Nanobody replacements against a Bradyrhizobium ketopantoate reductase domain

An arginine projects from a helix of the target, near a proline-rich loop and a second helix bearing a tryptophan and a histidine. This site belongs to a ketopantoate reductase C-terminal domain-containing protein from an unclassified Bradyrhizobium, and the binder is a nanobody. Every structure and effect reported here comes from a computed prediction of the interface, not from measurement.

Target sequence: TANIDGVQWGKLIVNLNNALNALSNIPLRQQLAQRGWRQLFADQMAEGLAAVRAEGIAPVSPTPLPSSWMPHLLRLPDTLFGMLLGRTMKIDPEARSSMWEDLQRRRRTEIDYLQGVITAIADRRGLEAPLSRRIIALIRKAEADGKGSPGLTPEQIRAASS

Starting nanobody: QVQLVESGGGLVQPRGSLRLSCAASGFTVDDADMSWYRQAPGKEREMVSTISIFGGGINYSDSVKGRFTISRDNAKNTVYLHMNSLKPEDTAVYYCNAELGGSNPWGQGTQVTVSS

Computed backbone of the complex, before any changes:
Amino acid sequence: TANIDGVQWGKLIVNLNNALNALSNIPLRQQLAQRGWRQLFADQMAEGLAAVRAEGIAPVSPTPLPSSWMPHLLRLPDTLFGMLLGRTMKIDPEARSSMWEDLQRRRRTEIDYLQGVITAIADRRGLEAPLSRRIIALIRKAEADGKGSPGLTPEQIRAASS
Amino acid sequence: QVQLVESGGGLVQPRGSLRLSCAASGFTVDDADMSWYRQAPGKEREMVSTISIFGGGINYSDSVKGRFTISRDNAKNTVYLHMNSLKPEDTAVYYCNAELGGSNPWGQGTQVTVSS
Repeated sequence: TANIDGVQWGKLIVNLNNALNALSNIPLRQQLAQRGWRQLFADQMAEGLAAVRAEGIAPVSPTPLPSSWMPHLLRLPDTLFGMLLGRTMKIDPEARSSMWEDLQRRRRTEIDYLQGVITAIADRRGLEAPLSRRIIALIRKAEADGKGSPGLTPEQIRAASS
Repeated sequence: QVQLVESGGGLVQPRGSLRLSCAASGFTVDDADMSWYRQAPGKEREMVSTISIFGGGINYSDSVKGRFTISRDNAKNTVYLHMNSLKPEDTAVYYCNAELGGSNPWGQGTQVTVSS
């Protein structure tokens, strides 16, 4: 494309799910099959997209759809989303995010380069990024605990104090 | 072949009005996130306005809120930027941008000059 920065930012928005997958302790395909996880991912993407645009960046989605469409599709009921997923490339049933692997190996994660970028923009632009902040806090606690993924549910993530 | 062609720029007096047009071909405008960006000499490019098909899909930068309006005409496959209460600070090249899945085409830009 003519916009290299937009491609990297579009990938960042999609990659915001890495932290959610890492906290879930379930494979990516199982995560995306559950509406509760998709709604949380959609909320995270919306937070990310708003921040990226406020920074003056025109993102380019790495998916076949524009960046603003994916959150809406993720919020669909399992049946409708499953019909869409059935026509996409198959995800390895055992695949997990690299951030999950980092937690399991007691390594520092890339959280600062993902949700951390969103909160940095939000701070500069006077925006709210409460979900991003909450996810950062949860990942850093998991790093400090050194016991791998905490295996949280979407409800536990929404209820956690920032 | 995907193309975006901006028009409607020009020289205008302060507090004047202009309507910019972005005519799209090779795709329909409601399949994309359509945006206007601008870049003044010596300044970073900034987002002006964005429109998409889903709810909450119209956004404006703080610098243009209340003065500019973005709209879409599907029959003409065109996006408009209605610019009112223009200021010298609005002087810039205005670019139309379309985000399609996997691509991000830009128009060539149209100059808007607000003279004193």

Numbering is sequential along each chain and follows no antibody scheme. Each candidate is made from and compared with the template, the best design so far.

Candidate 1. p.Ala32Val + p.Gly101Met enlarges two small binder residues. Ala32 in CDR1 grazes target Pro66 and Trp69, while Gly101 in CDR3 skims the target loop at Ser61 and Thr63 through Pro66. Predicted affinity falls. No reliable pose emerges; crowding is plausible, but neither replacement can be singled out.

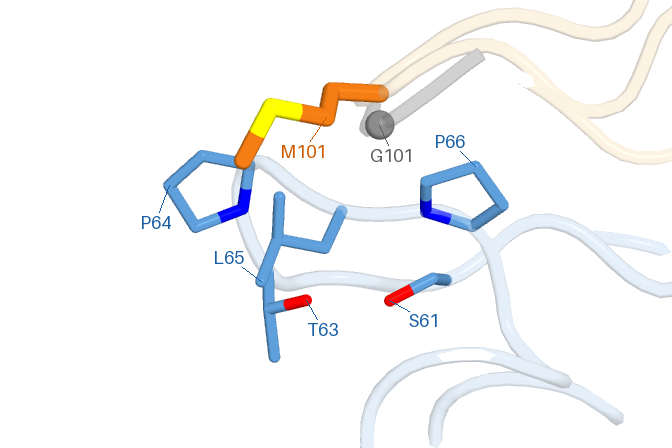
p.Gly101Met is overlaid on the template pose near target Ser61 and Thr63 through Pro66, with the old residue gray, the new orange and the target blue. These views use one predicted model apiece and draw its polar contacts as dashes; the text goes by what most predictions agree on, which may be fewer bonds.

Candidate 2. p.Asn97Trp + p.Gly101Ile adds hydrophobic bulk to CDR3, where Asn97 brushes target Ala58 and Gly101 lies along the target loop. The pair underperforms in silico. Its placement is uncertain, and either larger side chain might be hard to accommodate.

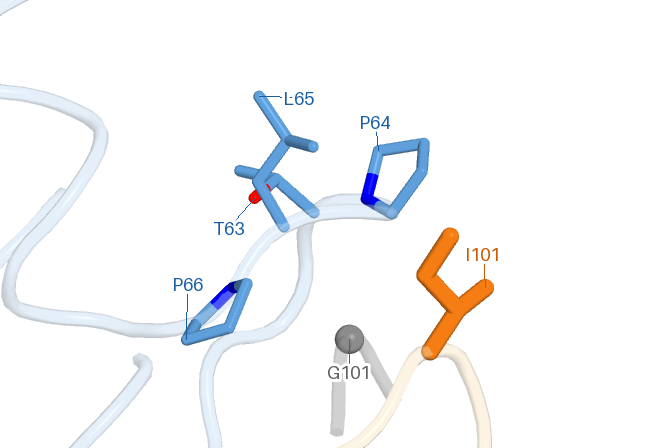
p.Gly101Ile is overlaid on the template pose beside target Thr63 through Pro66.

Candidate 3. p.Gly101Trp changes only the glycine that skims the target loop. Computed binding goes down, again without a dependable pose. This isolates position 101 and suggests a need for glycine's small size or backbone freedom.

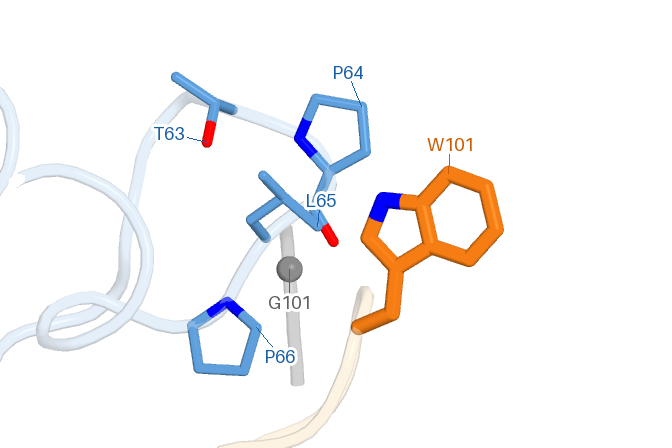
p.Gly101Trp is shown with target Thr63 through Pro66.

Candidate 4. p.Gly102Tyr + p.Asn104Ser alters two CDR3 contacts. Gly102 forms backbone-to-backbone hydrogen bonds with target Ser61 and Thr63; Asn104 bonds to the target backbone at Ala58 and rests against Val60. Predicted affinity rises, and both replacements enter the template. Tyr102 keeps the backbone bonds and lies against target Pro62, Thr63 and Pro64, while Ser104 makes only light contact. Binder Glu99 trades its contacts with target Val60 and Ser61 for a salt bridge to Arg53. Aromatic rings suit proline surfaces, which may explain the gain, though Ser104 could contribute.

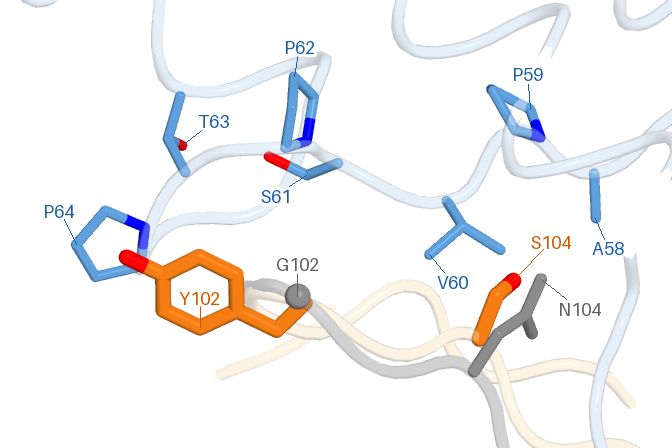
p.Gly102Tyr + p.Asn104Ser appears along target Ala58 through Pro64.

Candidate 5. p.Asp33Leu replaces the CDR1 aspartate that forms a salt bridge with target Arg53 and hydrogen bonds with Ser68 and Trp69. The predicted effect is strongly negative. The complex cannot be placed with confidence, probably because leucine, though similar in size, can supply none of those polar interactions.

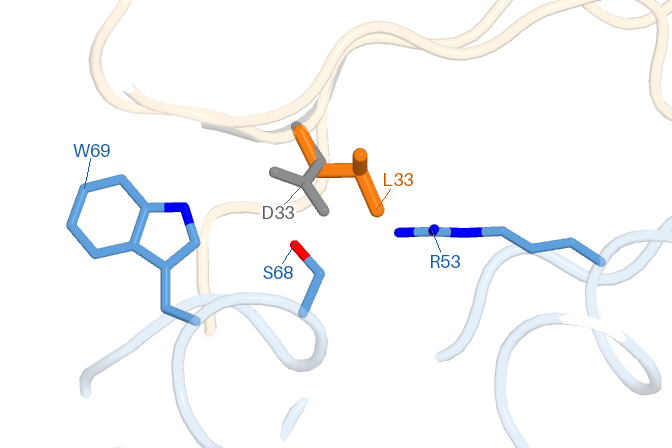
p.Asp33Leu is overlaid on the template pose near target Arg53, Ser68 and Trp69.

Candidate 6. p.Asp31Leu + p.Ser103Arg changes two peripheral residues: Asp31 in CDR1 brushes target Pro66 and Trp69, and Ser103 in CDR3 grazes target Val60. The calculation strongly disfavors the pair. No trustworthy pose results, and the faint original contacts do not explain so large a loss.

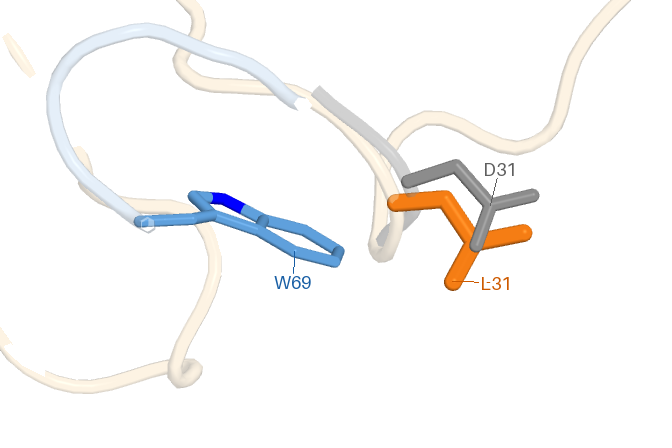
p.Asp31Leu is overlaid on the template pose beside target Trp69.

Candidate 7. p.Gly55Asp puts a carboxylate in CDR2, where glycine just reaches target His72. Computed binding goes up, and Asp55 is carried forward. Its contact with the histidine remains slight at this stage. A polar attraction is plausible, but the contacts alone do not account for the gain.

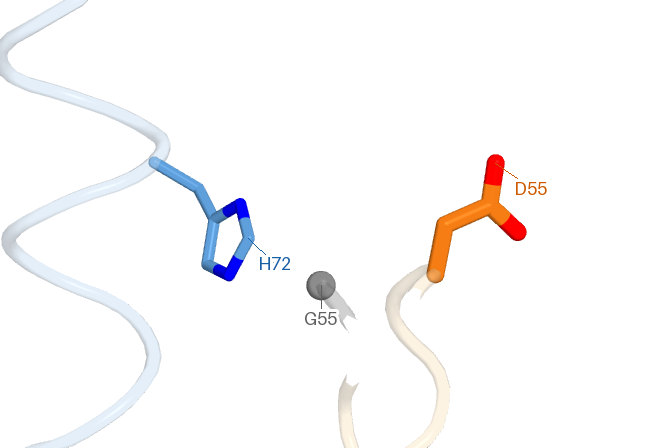
p.Gly55Asp is shown with target His72.

Candidate 8. p.Glu99Thr + p.Tyr102Gly shortens two CDR3 residues. Glu99 pairs with target Arg53, hydrogen-bonds to Ser67 and touches Pro59 and Pro66; Tyr102 bonds to the target loop's backbone and covers Pro62 through Pro64. Predicted affinity falls sharply, and the pose becomes unreliable. Losing both a charge pair and aromatic packing is a likely cause.

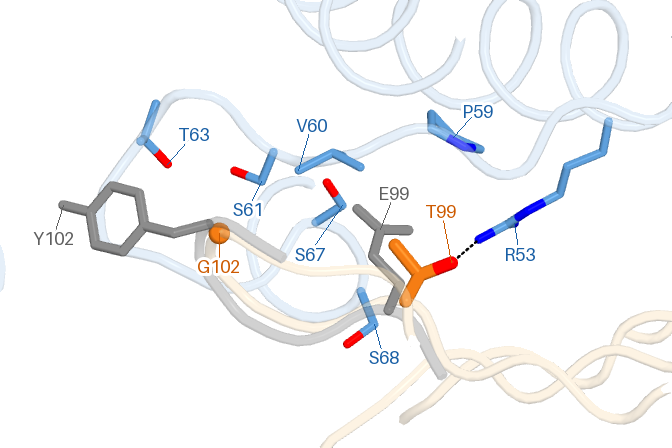
p.Glu99Thr + p.Tyr102Gly appears with target Arg53, Pro59, Ser61, Thr63 and Ser67.

Candidate 9. p.Asp33Ser + p.Glu99Ser substitutes serine for both binder acids paired with target Arg53. This design underperforms badly in silico and has no well-defined placement. Short, neutral hydroxyl groups presumably cannot stand in for carboxylates around a positively charged arginine.

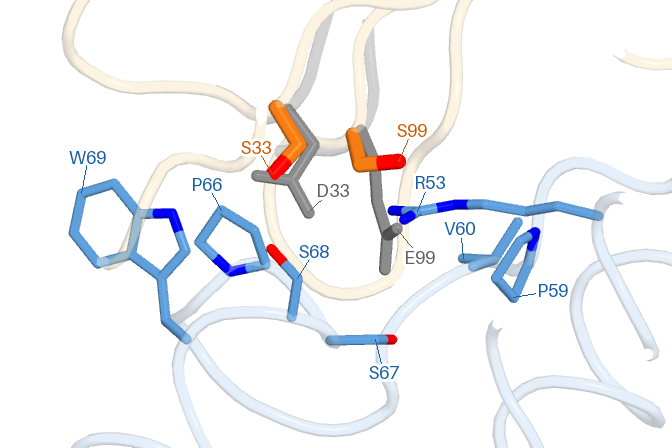
p.Asp33Ser + p.Glu99Ser is overlaid on the template pose near target Arg53 and Pro66 through Trp69.

Candidate 10. p.Ile53Ser exchanges a CDR2 isoleucine, which leans on target Trp69, for a small polar residue. The predicted effect is positive, and Ser53 joins the template. It hydrogen-bonds to Trp69, and binder Ser52 gains a bond to target Ser68. Meanwhile, binder Asp33 loses its bond to Trp69, and binder Glu99 loses contacts with target Pro66 and the Ser67 backbone. A compact polar partner seems to suit this tryptophan better than hydrophobic bulk.

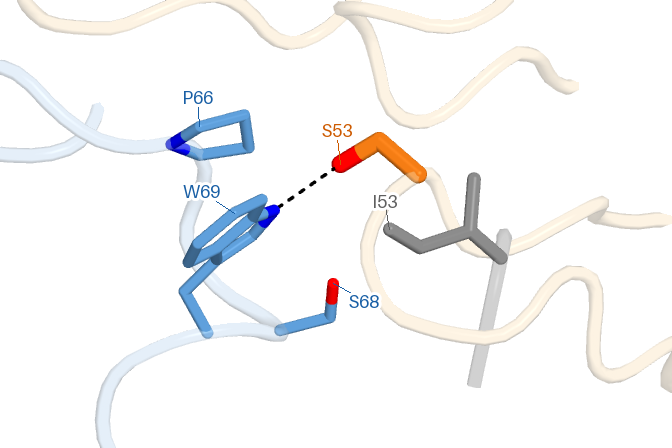
p.Ile53Ser is shown with target Pro66, Ser68 and Trp69.

Candidate 11. p.Thr50Ser + p.Ser103Gly trims CDR2 Thr50, which grazes target Arg53, and CDR3 Ser103, which grazes target Val60. Computed binding goes down. Ser50 has no consistent target contact, while Gly103 still brushes Val60. The missing methyl group or a more flexible CDR3 might be responsible.

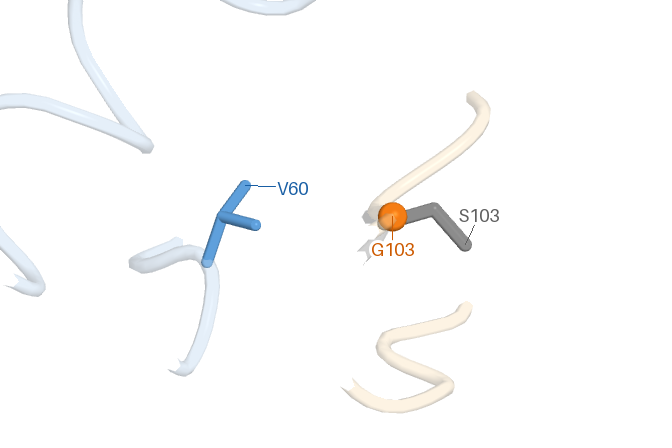
p.Ser103Gly appears beside target Val60.

Candidate 12. p.Gly101Lys places a long, charged side chain where glycine skims the target loop. Predicted affinity falls steeply. Lys101 rests against target Pro64, but binder Tyr102 loses both backbone bonds, to target Ser61 and Thr63. A large side chain here appears to disturb the neighboring backbone pairing, which would also fit the earlier replacements at 101.

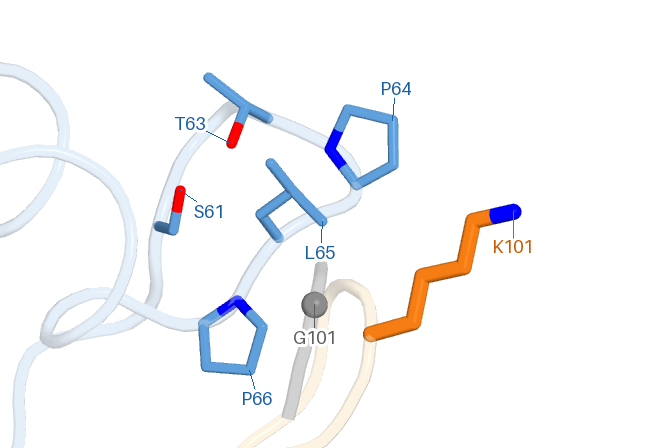
p.Gly101Lys is shown with target Ser61 and Thr63 through Pro66.

Candidate 13. p.Ser52Asn + p.Asn59Pro modifies CDR2, where Ser52 hydrogen-bonds to target Ser68 and Asn59 has no lasting target contact. The pair is favored by the calculation, and the template takes both. Asn52 bonds to target Arg53 instead, while binder Pro59 stays out of steady contact. Binder Thr50 now settles against Arg53, and binder Asp55 against target His72. Fuller engagement of the arginine may help, as may stiffening by proline; their shares are unresolved.

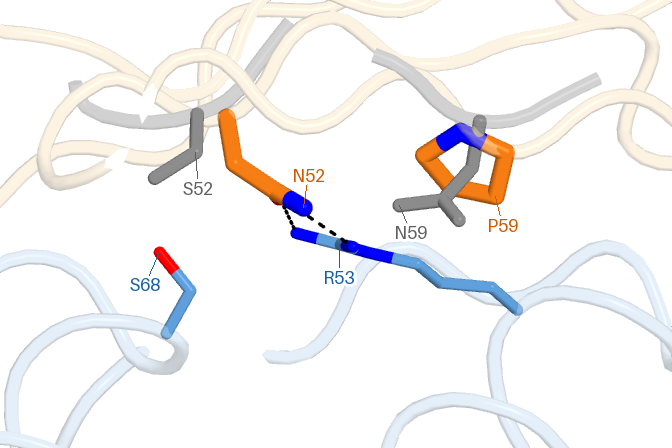
p.Ser52Asn + p.Asn59Pro appears with target Arg53 and Ser68.

Candidate 14. p.Thr50Lys + p.Gly101Arg introduces two positive charges, replacing the threonine against target Arg53 and the glycine along the target loop. The predicted effect is strongly negative, with no credible pose. Lysine could repel the target arginine, and Arg101 could disturb the loop pairing.

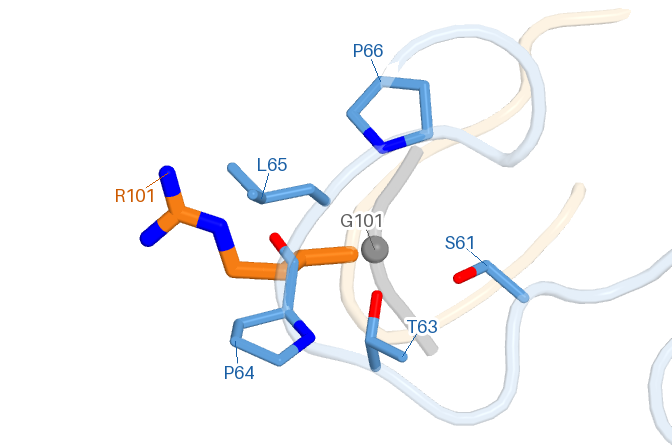
p.Gly101Arg is overlaid on the template pose near target Ser61 and Thr63 through Pro66.

Candidate 15. p.Phe54Tyr adds a hydroxyl to the CDR2 ring lying against target Trp69 and His72. The candidate underperforms in silico. Tyr54 keeps both contacts, binder Glu44 gains a salt bridge to target Arg125, and binder Glu99 gains a hydrogen bond to target Ser67. These contacts do not explain the decline; a cost for partly burying the hydroxyl is one possibility.

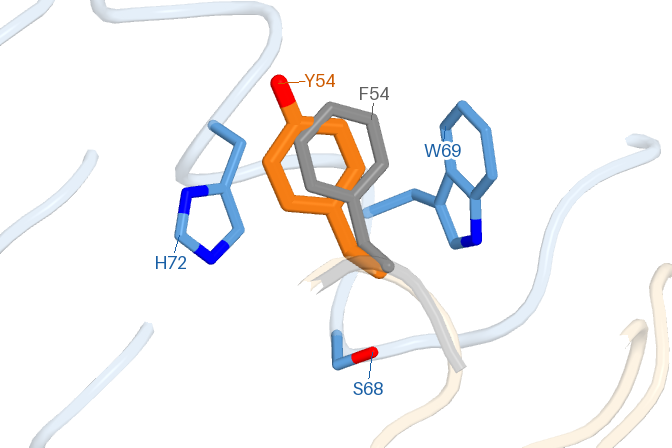
p.Phe54Tyr is shown with target Ser68, Trp69 and His72.

Candidate 16. p.Asn97Gln + p.Tyr102Trp enlarges two CDR3 residues, Asn97 at the edge of target Ala58 and Tyr102 over target Pro62 through Pro64. The calculation disfavors this combination. Trp102 preserves the packing and backbone bonds. Gln97 now presses on Ala58, which binder Tyr37 gives up, and binder Glu99 gains contacts with target Ser67 but loses its salt bridge to Arg53. That exchange may be the cost, though it cannot be assigned to either replacement.

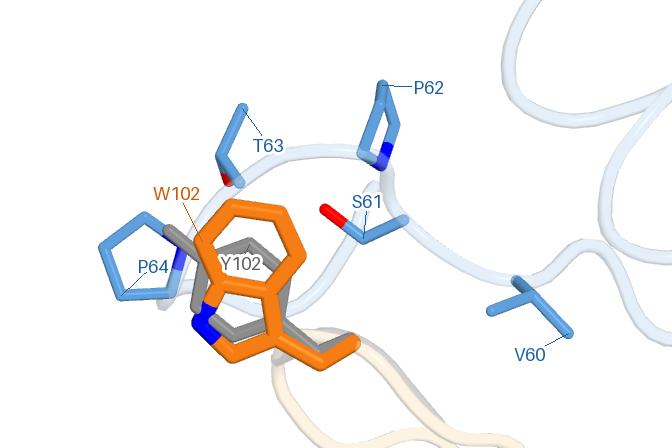
p.Tyr102Trp appears along target Val60 through Pro64.

Candidate 17. p.Tyr102Glu + p.Ser103Leu replaces the ring covering target Pro62 through Pro64 and the serine brushing target Val60. Computed binding goes down markedly. Glu102 retains the backbone bonds but loses the packing with Pro62, Leu103 hardly reaches Val60, and binder Ser104 loses a hydrogen bond to the backbone of target Pro59. A carboxylate probably suits this proline surface poorly, although leucine may share responsibility.

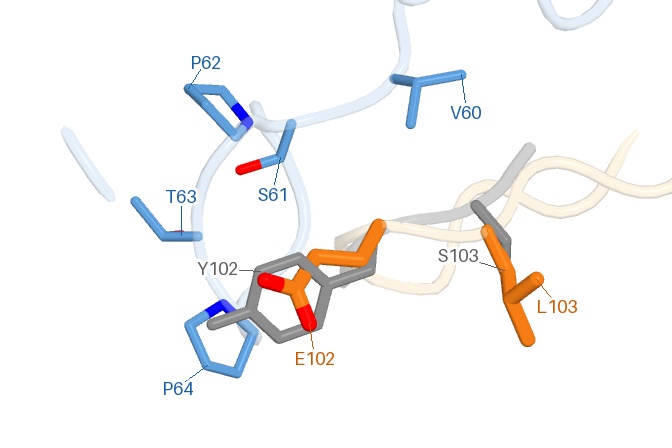
p.Tyr102Glu + p.Ser103Leu is shown with target Val60 through Pro64.

Candidate 18. p.Ser53Trp puts an indole ring in place of the CDR2 hydroxyl bonded to target Trp69. Predicted affinity falls by a wide margin. Binder Trp53 lies against Trp69 without the hydrogen bond. As with isoleucine, bulky packing here appears to be worth less than serine's polar contact.

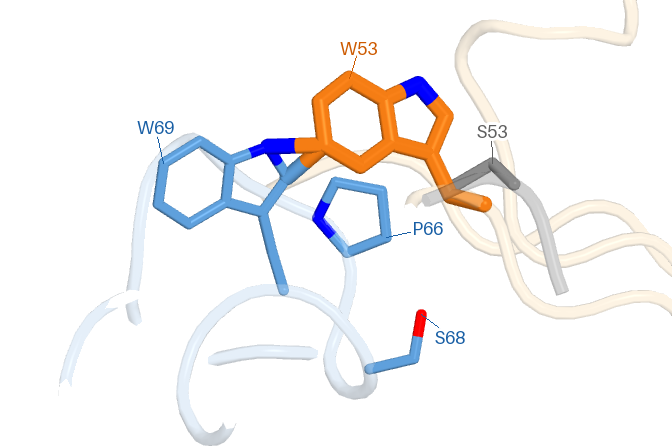
p.Ser53Trp appears with target Pro66, Ser68 and Trp69.

The best design overall is candidate 13, which carries p.Ser52Asn + p.Ile53Ser + p.Gly55Asp + p.Asn59Pro + p.Gly102Tyr + p.Asn104Ser. It far outperforms the starting nanobody in silico, and its interface is predicted with confidence.

Final nanobody: QVQLVESGGGLVQPRGSLRLSCAASGFTVDDADMSWYRQAPGKEREMVSTINSFDGGIPYSDSVKGRFTISRDNAKNTVYLHMNSLKPEDTAVYYCNAELGYSSPWGQGTQVTVSS

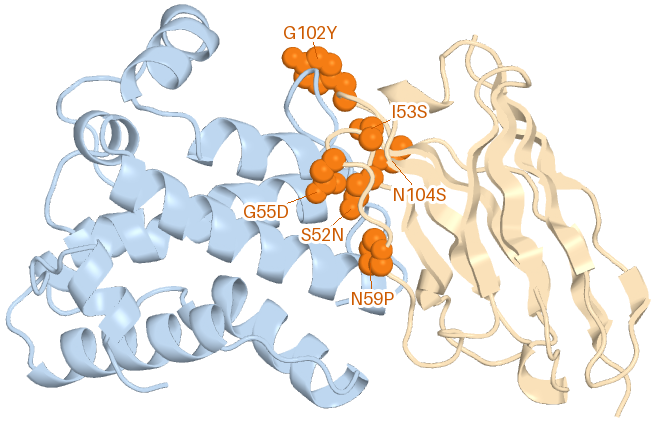
The whole final complex shows the target in pale blue and the binder in pale orange, with side chains that differ from the start as orange spheres.

The predictions favor a binder that surrounds target Arg53. Binder Asp33 and Glu99 supply salt bridges, Asn52 adds a hydrogen bond, and Met47 and Thr50 provide packing. Facing target Trp69 and His72, the preferred CDR2 has a small hydrogen-bonding serine at 53, phenylalanine at 54 and aspartate at 55, which bonds to the histidine in the final model.

Along the target's proline-rich loop, the predictions favor binder glycine at 101 and tyrosine at 102, whose backbone pairs with target Ser61 and Thr63 while the residue covers the nearby prolines. Binder Ser104, introduced together with that tyrosine, bonds to the backbone of target Pro59. The nanobody framework completes the interface, with Tyr37, Arg45 and Trp106 meeting target Gly56 through Ala58.

The clearest things to avoid in the binder, according to the calculations, are large side chains at 101 or 53, loss of the acid at 33 and an added hydroxyl at 54. Paired replacements also argue, less specifically, against neutralizing 99, placing a positive charge at 50 or exchanging the tyrosine at 102. Added packing is not favored where it costs a salt bridge to the target arginine or the backbone pairing with the loop.